# Mutating a nanobody against a PqqD family protein

The starting design is a 115-residue nanobody that sits against a largely helical surface of a PqqD family protein from a Flavobacteriaceae bacterium. Structures and outcomes here all come from computer modelling, and none has been measured.

Target sequence: MNKITKIKITKEEYKNISKYTAIPIGIVFLEEKKGCYLQGNKEDFEKLLDKLSNYFVEHGTDKKEEINAIGYNIERLIDKLSIIYDEN

Starting nanobody: QVQLQESGGGLVQAGGSLRLSCAASGSISRFFYLTWYRQAPGKQREWVATMYSNGELRYASSVEGRFTLSRDNAKNTVYLQMNSLKPEDTAVYYCNLRYRGVDYWGQGTQVTVSS

Modelled complex:
Amino acid sequence: MNKITKIKITKEEYKNISKYTAIPIGIVFLEEKKGCYLQGNKEDFEKLLDKLSNYFVEHGTDKKEEINAIGYNIERLIDKLSIIYDEN
Amino acid sequence: QVQLQESGGGLVQAGGSLRLSCAASGSISRFFYLTWYRQAPGKQREWVATMYSNGELRYASSVEGRFTLSRDNAKNTVYLQMNSLKPEDTAVYYCNLRYRGVDYWGQGTQVTVSS
């Protein structure tokens, strides 16, 4: 069954995600008085995680397989989005 | 918390094969990547191979064509198949798993290749 998850992000983080990849259609960006959020089900967040992982491999490491600034930004995004796997 | 256990090391004649395993325990998603390193006595740690979370595989030039990564997501285990082993492959092999920006390390497994 599709659980709907709402994940708090900053506007800058949303801008970076949009720069790195197309956001799956099932994920909605919400601007509310308390802040910005991404909302969607687990499957769509996993698609977004897959897309971010692809961008990481292409742009987030240098020739010595060391993580660059883009890579660290993506890791922070993956960490935030991975709360879909956290237990209450 | 994630713990890693390497296994599969041993003594083998040059030209032989070994399969190393890196098994992850703990609750993690599939969104990690895993790197094998090796270190011979008195030398710096050397990158061997990486499996990225999207499934892409990358190898050091010294092992490409001889070593192959694979994984079993059901067992949270990544394998390093090492073929055509050479004495210079002798080292302690370590797996590193990077998950949500955190590095986890195993204890290492010794590979010794005799001529």

Residues are numbered sequentially along each chain, with no antibody numbering scheme. In CDR1, Ser29 and Phe31 rest on the target's Tyr85, while Arg30 forms a salt bridge with its Asp50. CDR2 covers the target's stretch from Ser53 to Val57 and reaches its Glu65. In CDR3, Arg98 pairs with target Glu75, and Arg100 with target Asp79 and Asp86.

Each candidate carries one mutation in the nanobody and is compared with the template, the best design up to that point.

## p.Asn54Gly

Basically, p.Asn54Gly pushes predicted binding sharply downward. In CDR2, the binder's Asn54 hydrogen bonds to the target's own Asn54 and leans on target Val57. Glycine has no side chain for either job and makes the loop more flexible. Both could matter, but the candidate cannot be placed reliably enough to tell.

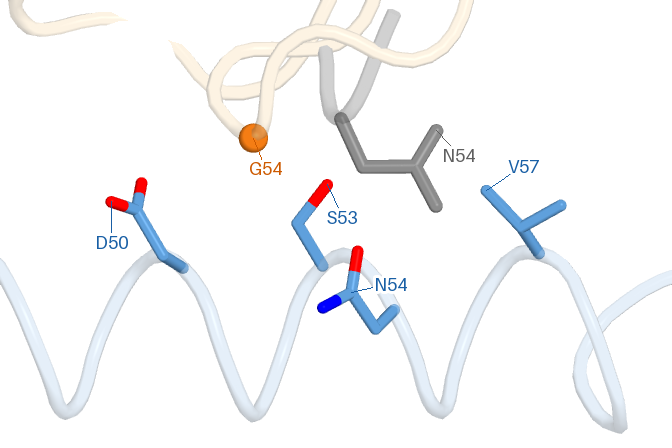
The p.Asn54Gly site near target Asp50, Ser53, Asn54 and Val57, with the old side chain in gray, the new residue in orange and the target in blue. Throughout, dashed lines are the polar contacts of just the one model drawn; the description keeps to bonds found in a majority of the models.

## p.Ser53Asn

The computed effect of p.Ser53Asn on binding is detrimental. This CDR2 serine hydrogen bonds to the target's Ser53, whereas asparagine only presses against it. Extra packing between the two chains' Asn54 residues apparently does not make up for the lost bond.

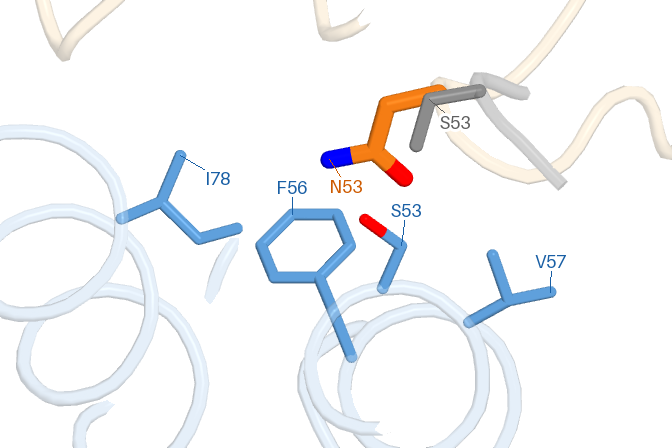
Binder p.Ser53Asn beside target Ser53, Phe56, Val57 and Ile78.

## p.Gly101Asn

The p.Gly101Asn variant gains predicted affinity and becomes the template. Gly101, in CDR3, only grazes target Glu75, while asparagine packs against it. Elsewhere, the binder's Arg58 adds packing on target Glu65 and its Arg98 comes off target Ile67. The likely benefit is a polar side chain filling space beside an acidic surface.

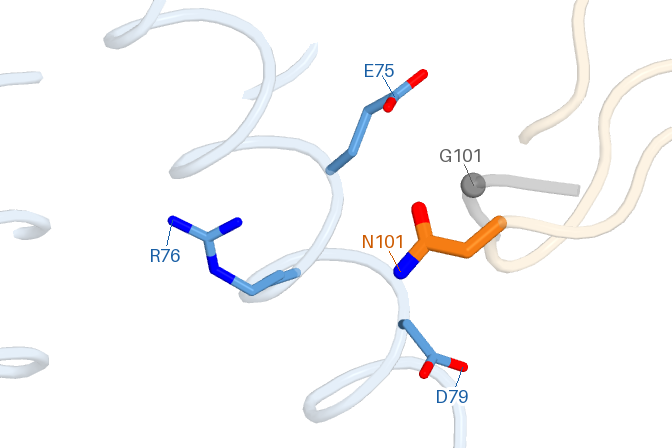
Binder p.Gly101Asn with target Glu75, Arg76 and Asp79.

## p.Phe31Val

With p.Phe31Val, the binder's modelled hold on the target loosens greatly. The CDR1 phenylalanine spans target Leu49, Asp50 and Tyr85. Valine keeps Leu49 and finds target Ile78, but lets go of the other two. The binder's Arg30 picks up target Tyr85 and a salt bridge to Glu46, yet these seem a poor substitute for the broad ring.

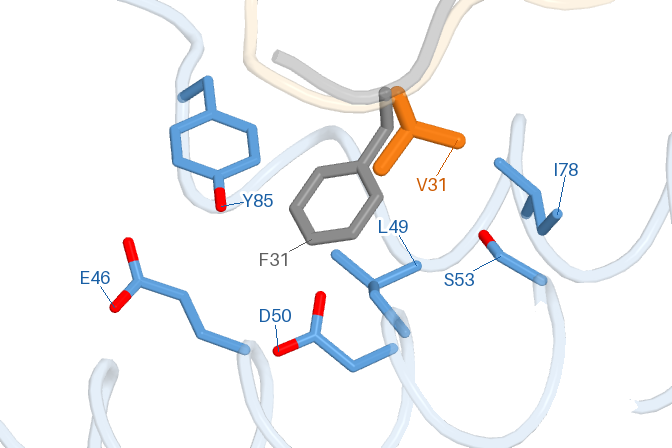
Binder p.Phe31Val among target Glu46, Leu49, Asp50, Ser53, Ile78 and Tyr85.

## p.Ser29Trp

For the p.Ser29Trp variant, the interface is predicted to bind far worse. The small CDR1 serine tucks against target Tyr85. With tryptophan, no trustworthy arrangement of the complex emerges, so crowding by the large ring is only a guess.

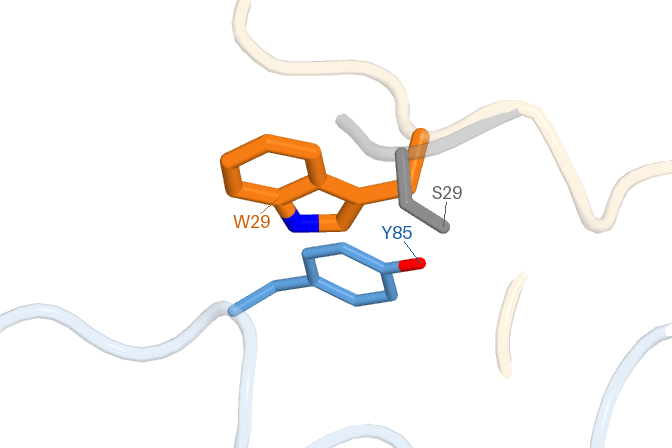
Binder p.Ser29Trp next to target Tyr85.

## p.Arg100Val

Taken alone, the p.Arg100Val variant is expected to bind much less tightly than the template. From CDR3, Arg100 forms salt bridges with target Asp79 and Asp86, hydrogen bonds to the Asp79 backbone and lies against Asp79 and Ser82. Valine has neither the charge nor the reach for this network, which may be why its docking becomes uncertain.

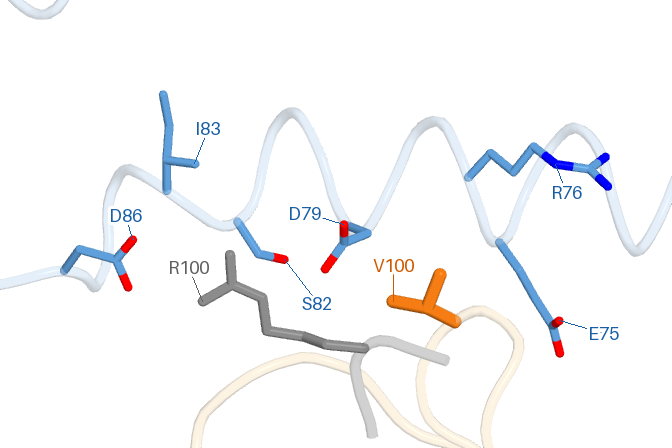
Binder p.Arg100Val with target Glu75, Arg76, Asp79, Ser82, Ile83 and Asp86.

## p.Tyr52Val

Basically, p.Tyr52Val sends computed binding steeply down. This CDR2 tyrosine lays its ring on target Phe56 and Val57 and hydrogen bonds to target Glu65. The valine candidate has no dependable binding position to inspect, but it presumably misses both the aromatic surface and the hydroxyl.

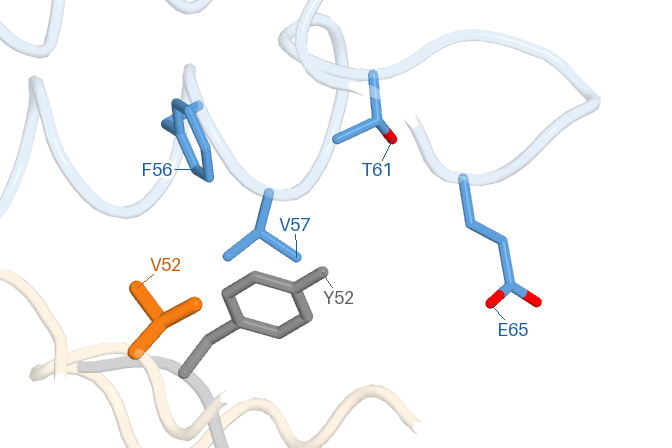
Binder p.Tyr52Val facing target Phe56, Val57, Thr61 and Glu65.

## p.Asn54Arg

The predicted effect of p.Asn54Arg is unfavorable. Arginine keeps the hydrogen bond to target Asn54 and adds packing and a salt bridge with target Asp50, but leaves target Val57. The compact fit of asparagine may be worth more than a second salt bridge to an aspartate that the binder's Arg30 already engages.

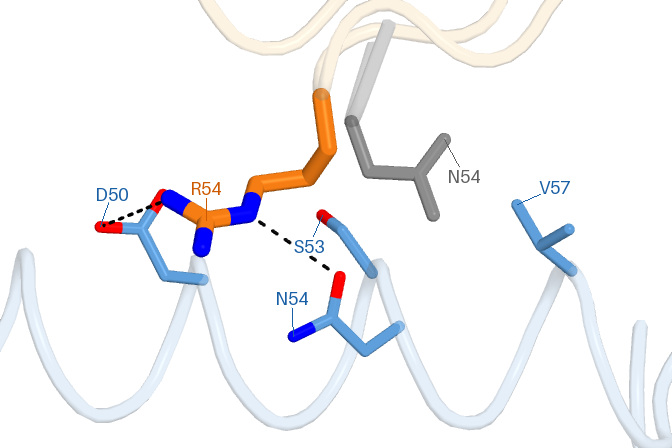
Binder p.Asn54Arg near target Asp50, Ser53, Asn54 and Val57.

## p.Ser29Thr

The p.Ser29Thr variant loses affinity in the model. Threonine sits on target Tyr85 just as serine does, and the binder's Arg98 regains target Ile67, so the contacts do not explain the drop. Together with tryptophan, the result hints that this CDR1 position dislikes added bulk.

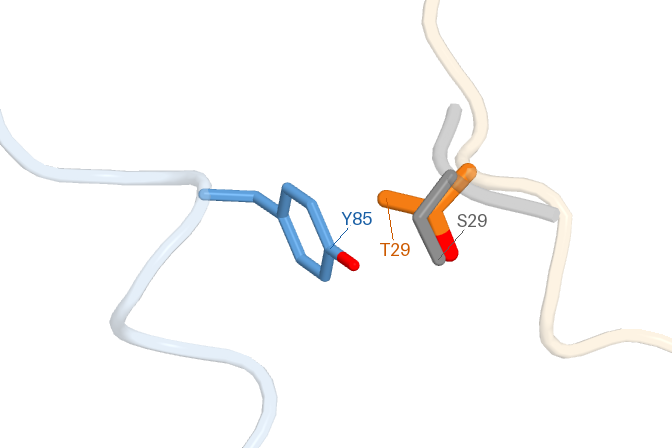
Binder p.Ser29Thr alongside target Tyr85.

## p.Glu56Tyr

With p.Glu56Tyr, the predicted grip on the target weakens. At this CDR2 position, glutamate and tyrosine both rest on target Val57. The ring finds no new partner, though the contacts do not show why it fares worse.

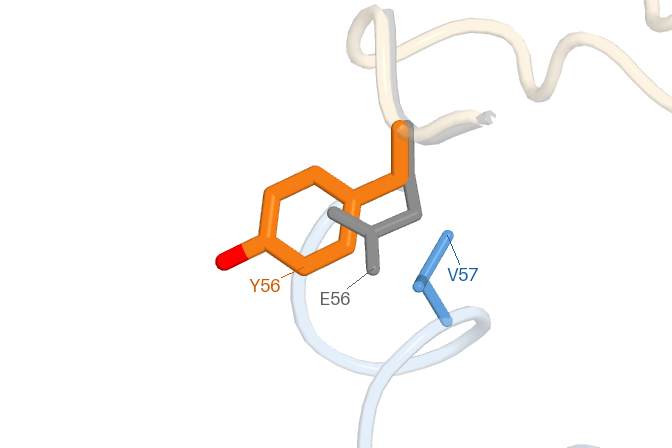
Binder p.Glu56Tyr by target Val57.

## p.Ser53Tyr

For the p.Ser53Tyr variant, the modelled interface binds better, and this candidate becomes the template, with Asn101 carried forward. Serine offers only its hydrogen bond to target Ser53. Tyrosine packs against target Ser53, Phe56, Glu75 and Ile78 and hydrogen bonds to Glu75, a bond that the binder's Tyr33 gives up.

Other binder residues adjust. Asn101 shifts from target Glu75 to Asp79, Asn54 meets target Ser53, Arg98 returns to target Ile67, and Arg58 stops packing on target Glu65. The gain probably comes from a ring that reaches hydrophobic surface beyond the range of serine or asparagine, with a polar tip suited to the glutamate.

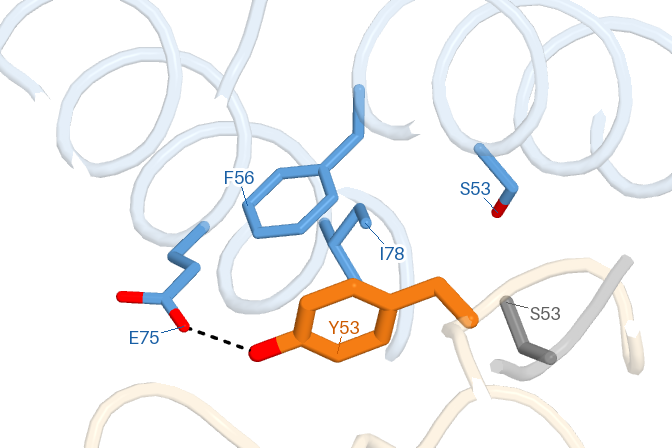
Binder p.Ser53Tyr among target Ser53, Phe56, Glu75 and Ile78.

## p.Phe31Met

On its own, p.Phe31Met is expected to leave the binder far weaker than the template. Methionine keeps target Leu49 and Tyr85 and adds Ile78 and Ser82, but loses Asp50. The binder's Arg98 gains packing on target Glu75, while its Tyr53 slips off target Ser53 and its Asn101 off target Asp79. A flexible chain can touch more residues and still, it seems, fit less well than a flat ring.

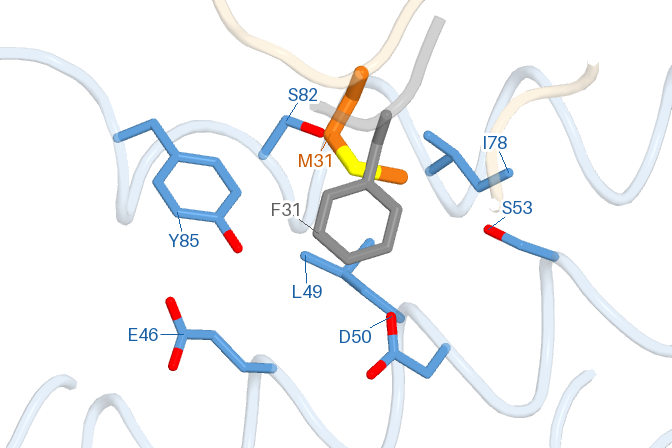
Binder p.Phe31Met with target Glu46, Leu49, Asp50, Ser53, Ile78, Ser82 and Tyr85.

## p.Asn101Ser

Basically, p.Asn101Ser drives predicted binding a long way down. Asparagine now packs on target Asp79, whereas serine merely brushes Asp79 and Glu75. Like the original glycine, it appears too short to bridge the gap from CDR3.

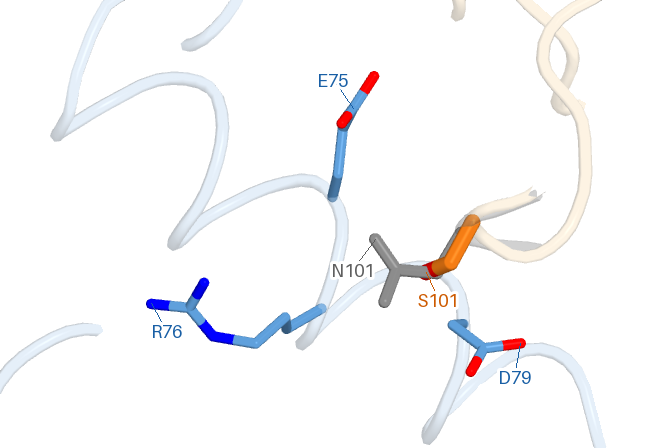
Binder p.Asn101Ser near target Glu75, Arg76 and Asp79.

## p.Phe31Val on the Tyr53 template

The computed effect of p.Phe31Val in this setting is strongly detrimental. Valine touches target Ser82 and Tyr85, abandoning Leu49 and Asp50. The binder also loses its Ser29 contact with target Tyr85, its Arg30 salt bridge to target Asp50 and its Tyr53 packing on target Ser53. New hydrogen bonds, from Arg100 to target Ser82 and a backbone bond between Asn101 and target Asp79, do not rescue it. The phenylalanine may help seat the whole of CDR1.

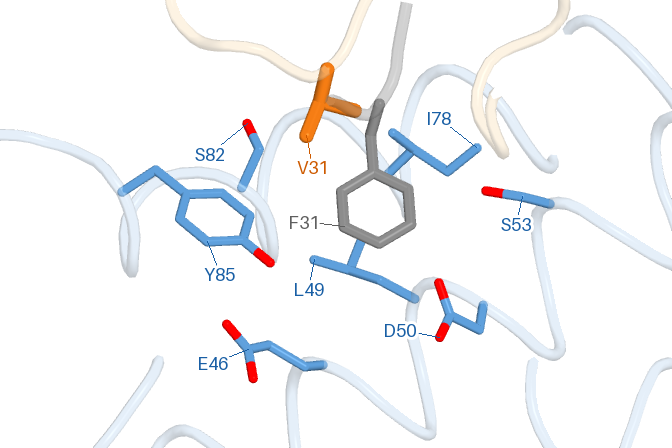
Binder p.Phe31Val amid target Glu46, Leu49, Asp50, Ser53, Ile78, Ser82 and Tyr85.

## p.Tyr52Trp

The p.Tyr52Trp variant suffers a large loss of predicted affinity. Tryptophan still covers target Phe56 and Val57 and reaches Thr61, but the hydrogen bond to target Glu65 disappears. The binder's Asn101 also leaves target Asp79. Since valine fares badly too, this site probably needs tyrosine's pairing of ring and hydroxyl.

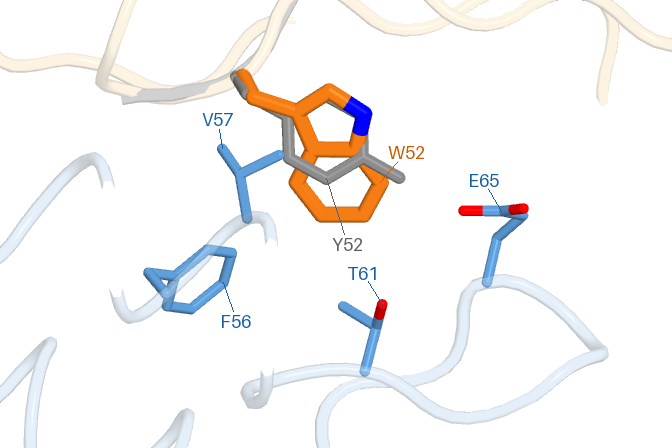
Binder p.Tyr52Trp against target Phe56, Val57, Thr61 and Glu65.

## p.Phe31Ile

With p.Phe31Ile, the computed hold slackens dramatically. Where phenylalanine packs on target Leu49, Asp50 and Tyr85, isoleucine only skims Ile78 and Tyr85. Every replacement at this position is hydrophobic and every one loses the Asp50 contact, which suggests that the ring's shape matters.

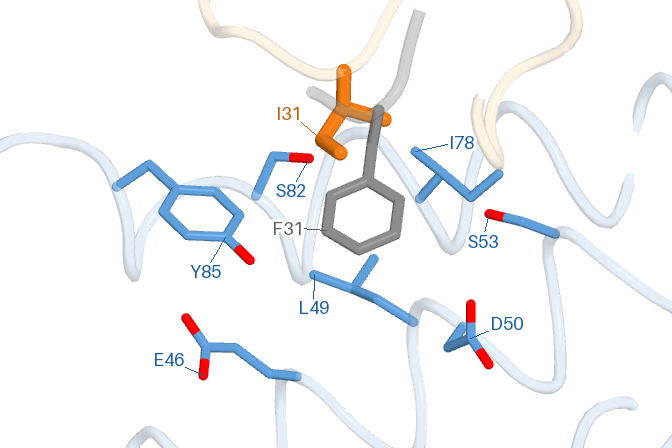
Binder p.Phe31Ile with target Glu46, Leu49, Asp50, Ser53, Ile78, Ser82 and Tyr85.

## The final design

The best design is p.Ser53Tyr + p.Gly101Asn. It is predicted to bind far better than the starting nanobody, and its interface is modelled with confidence.

Final sequence: QVQLQESGGGLVQAGGSLRLSCAASGSISRFFYLTWYRQAPGKQREWVATMYYNGELRYASSVEGRFTLSRDNAKNTVYLQMNSLKPEDTAVYYCNLRYRNVDYWGQGTQVTVSS

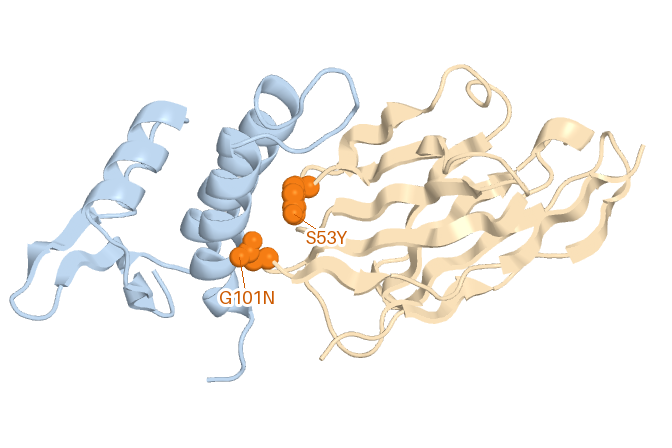
The whole final complex, with the target in pale blue, the binder in pale orange and the side chains of p.Ser53Tyr + p.Gly101Asn as orange spheres.

## What this target wants

The predictions favor three aromatic anchors on the binder. Phe31 spans target Leu49, Asp50 and Tyr85. Tyr52 covers target Phe56 and Val57 while bonding to Glu65, and Tyr53 reaches target Phe56 and Ile78 while bonding to Glu75.

They also favor a long, positive side chain at position 100, where arginine engages target Asp79 and Asp86. The binder's Arg30 and Arg98 pair with target Asp50 and Glu75, though neither is tested by mutation. Asparagine is preferred at position 54, opposite target Asn54, and at 101, against target Asp79. Position 29 does best as a small serine beside target Tyr85.

The changes to avoid, on these predictions, are aliphatic replacements for Phe31, Tyr52 or Arg100, tryptophan at 52, extra bulk at 29, asparagine at 53, tyrosine in place of Glu56, and shorter side chains at 54 or 101. Arginine at 54 also falls short despite its new salt bridge, so an added contact is best weighed against the fit it replaces.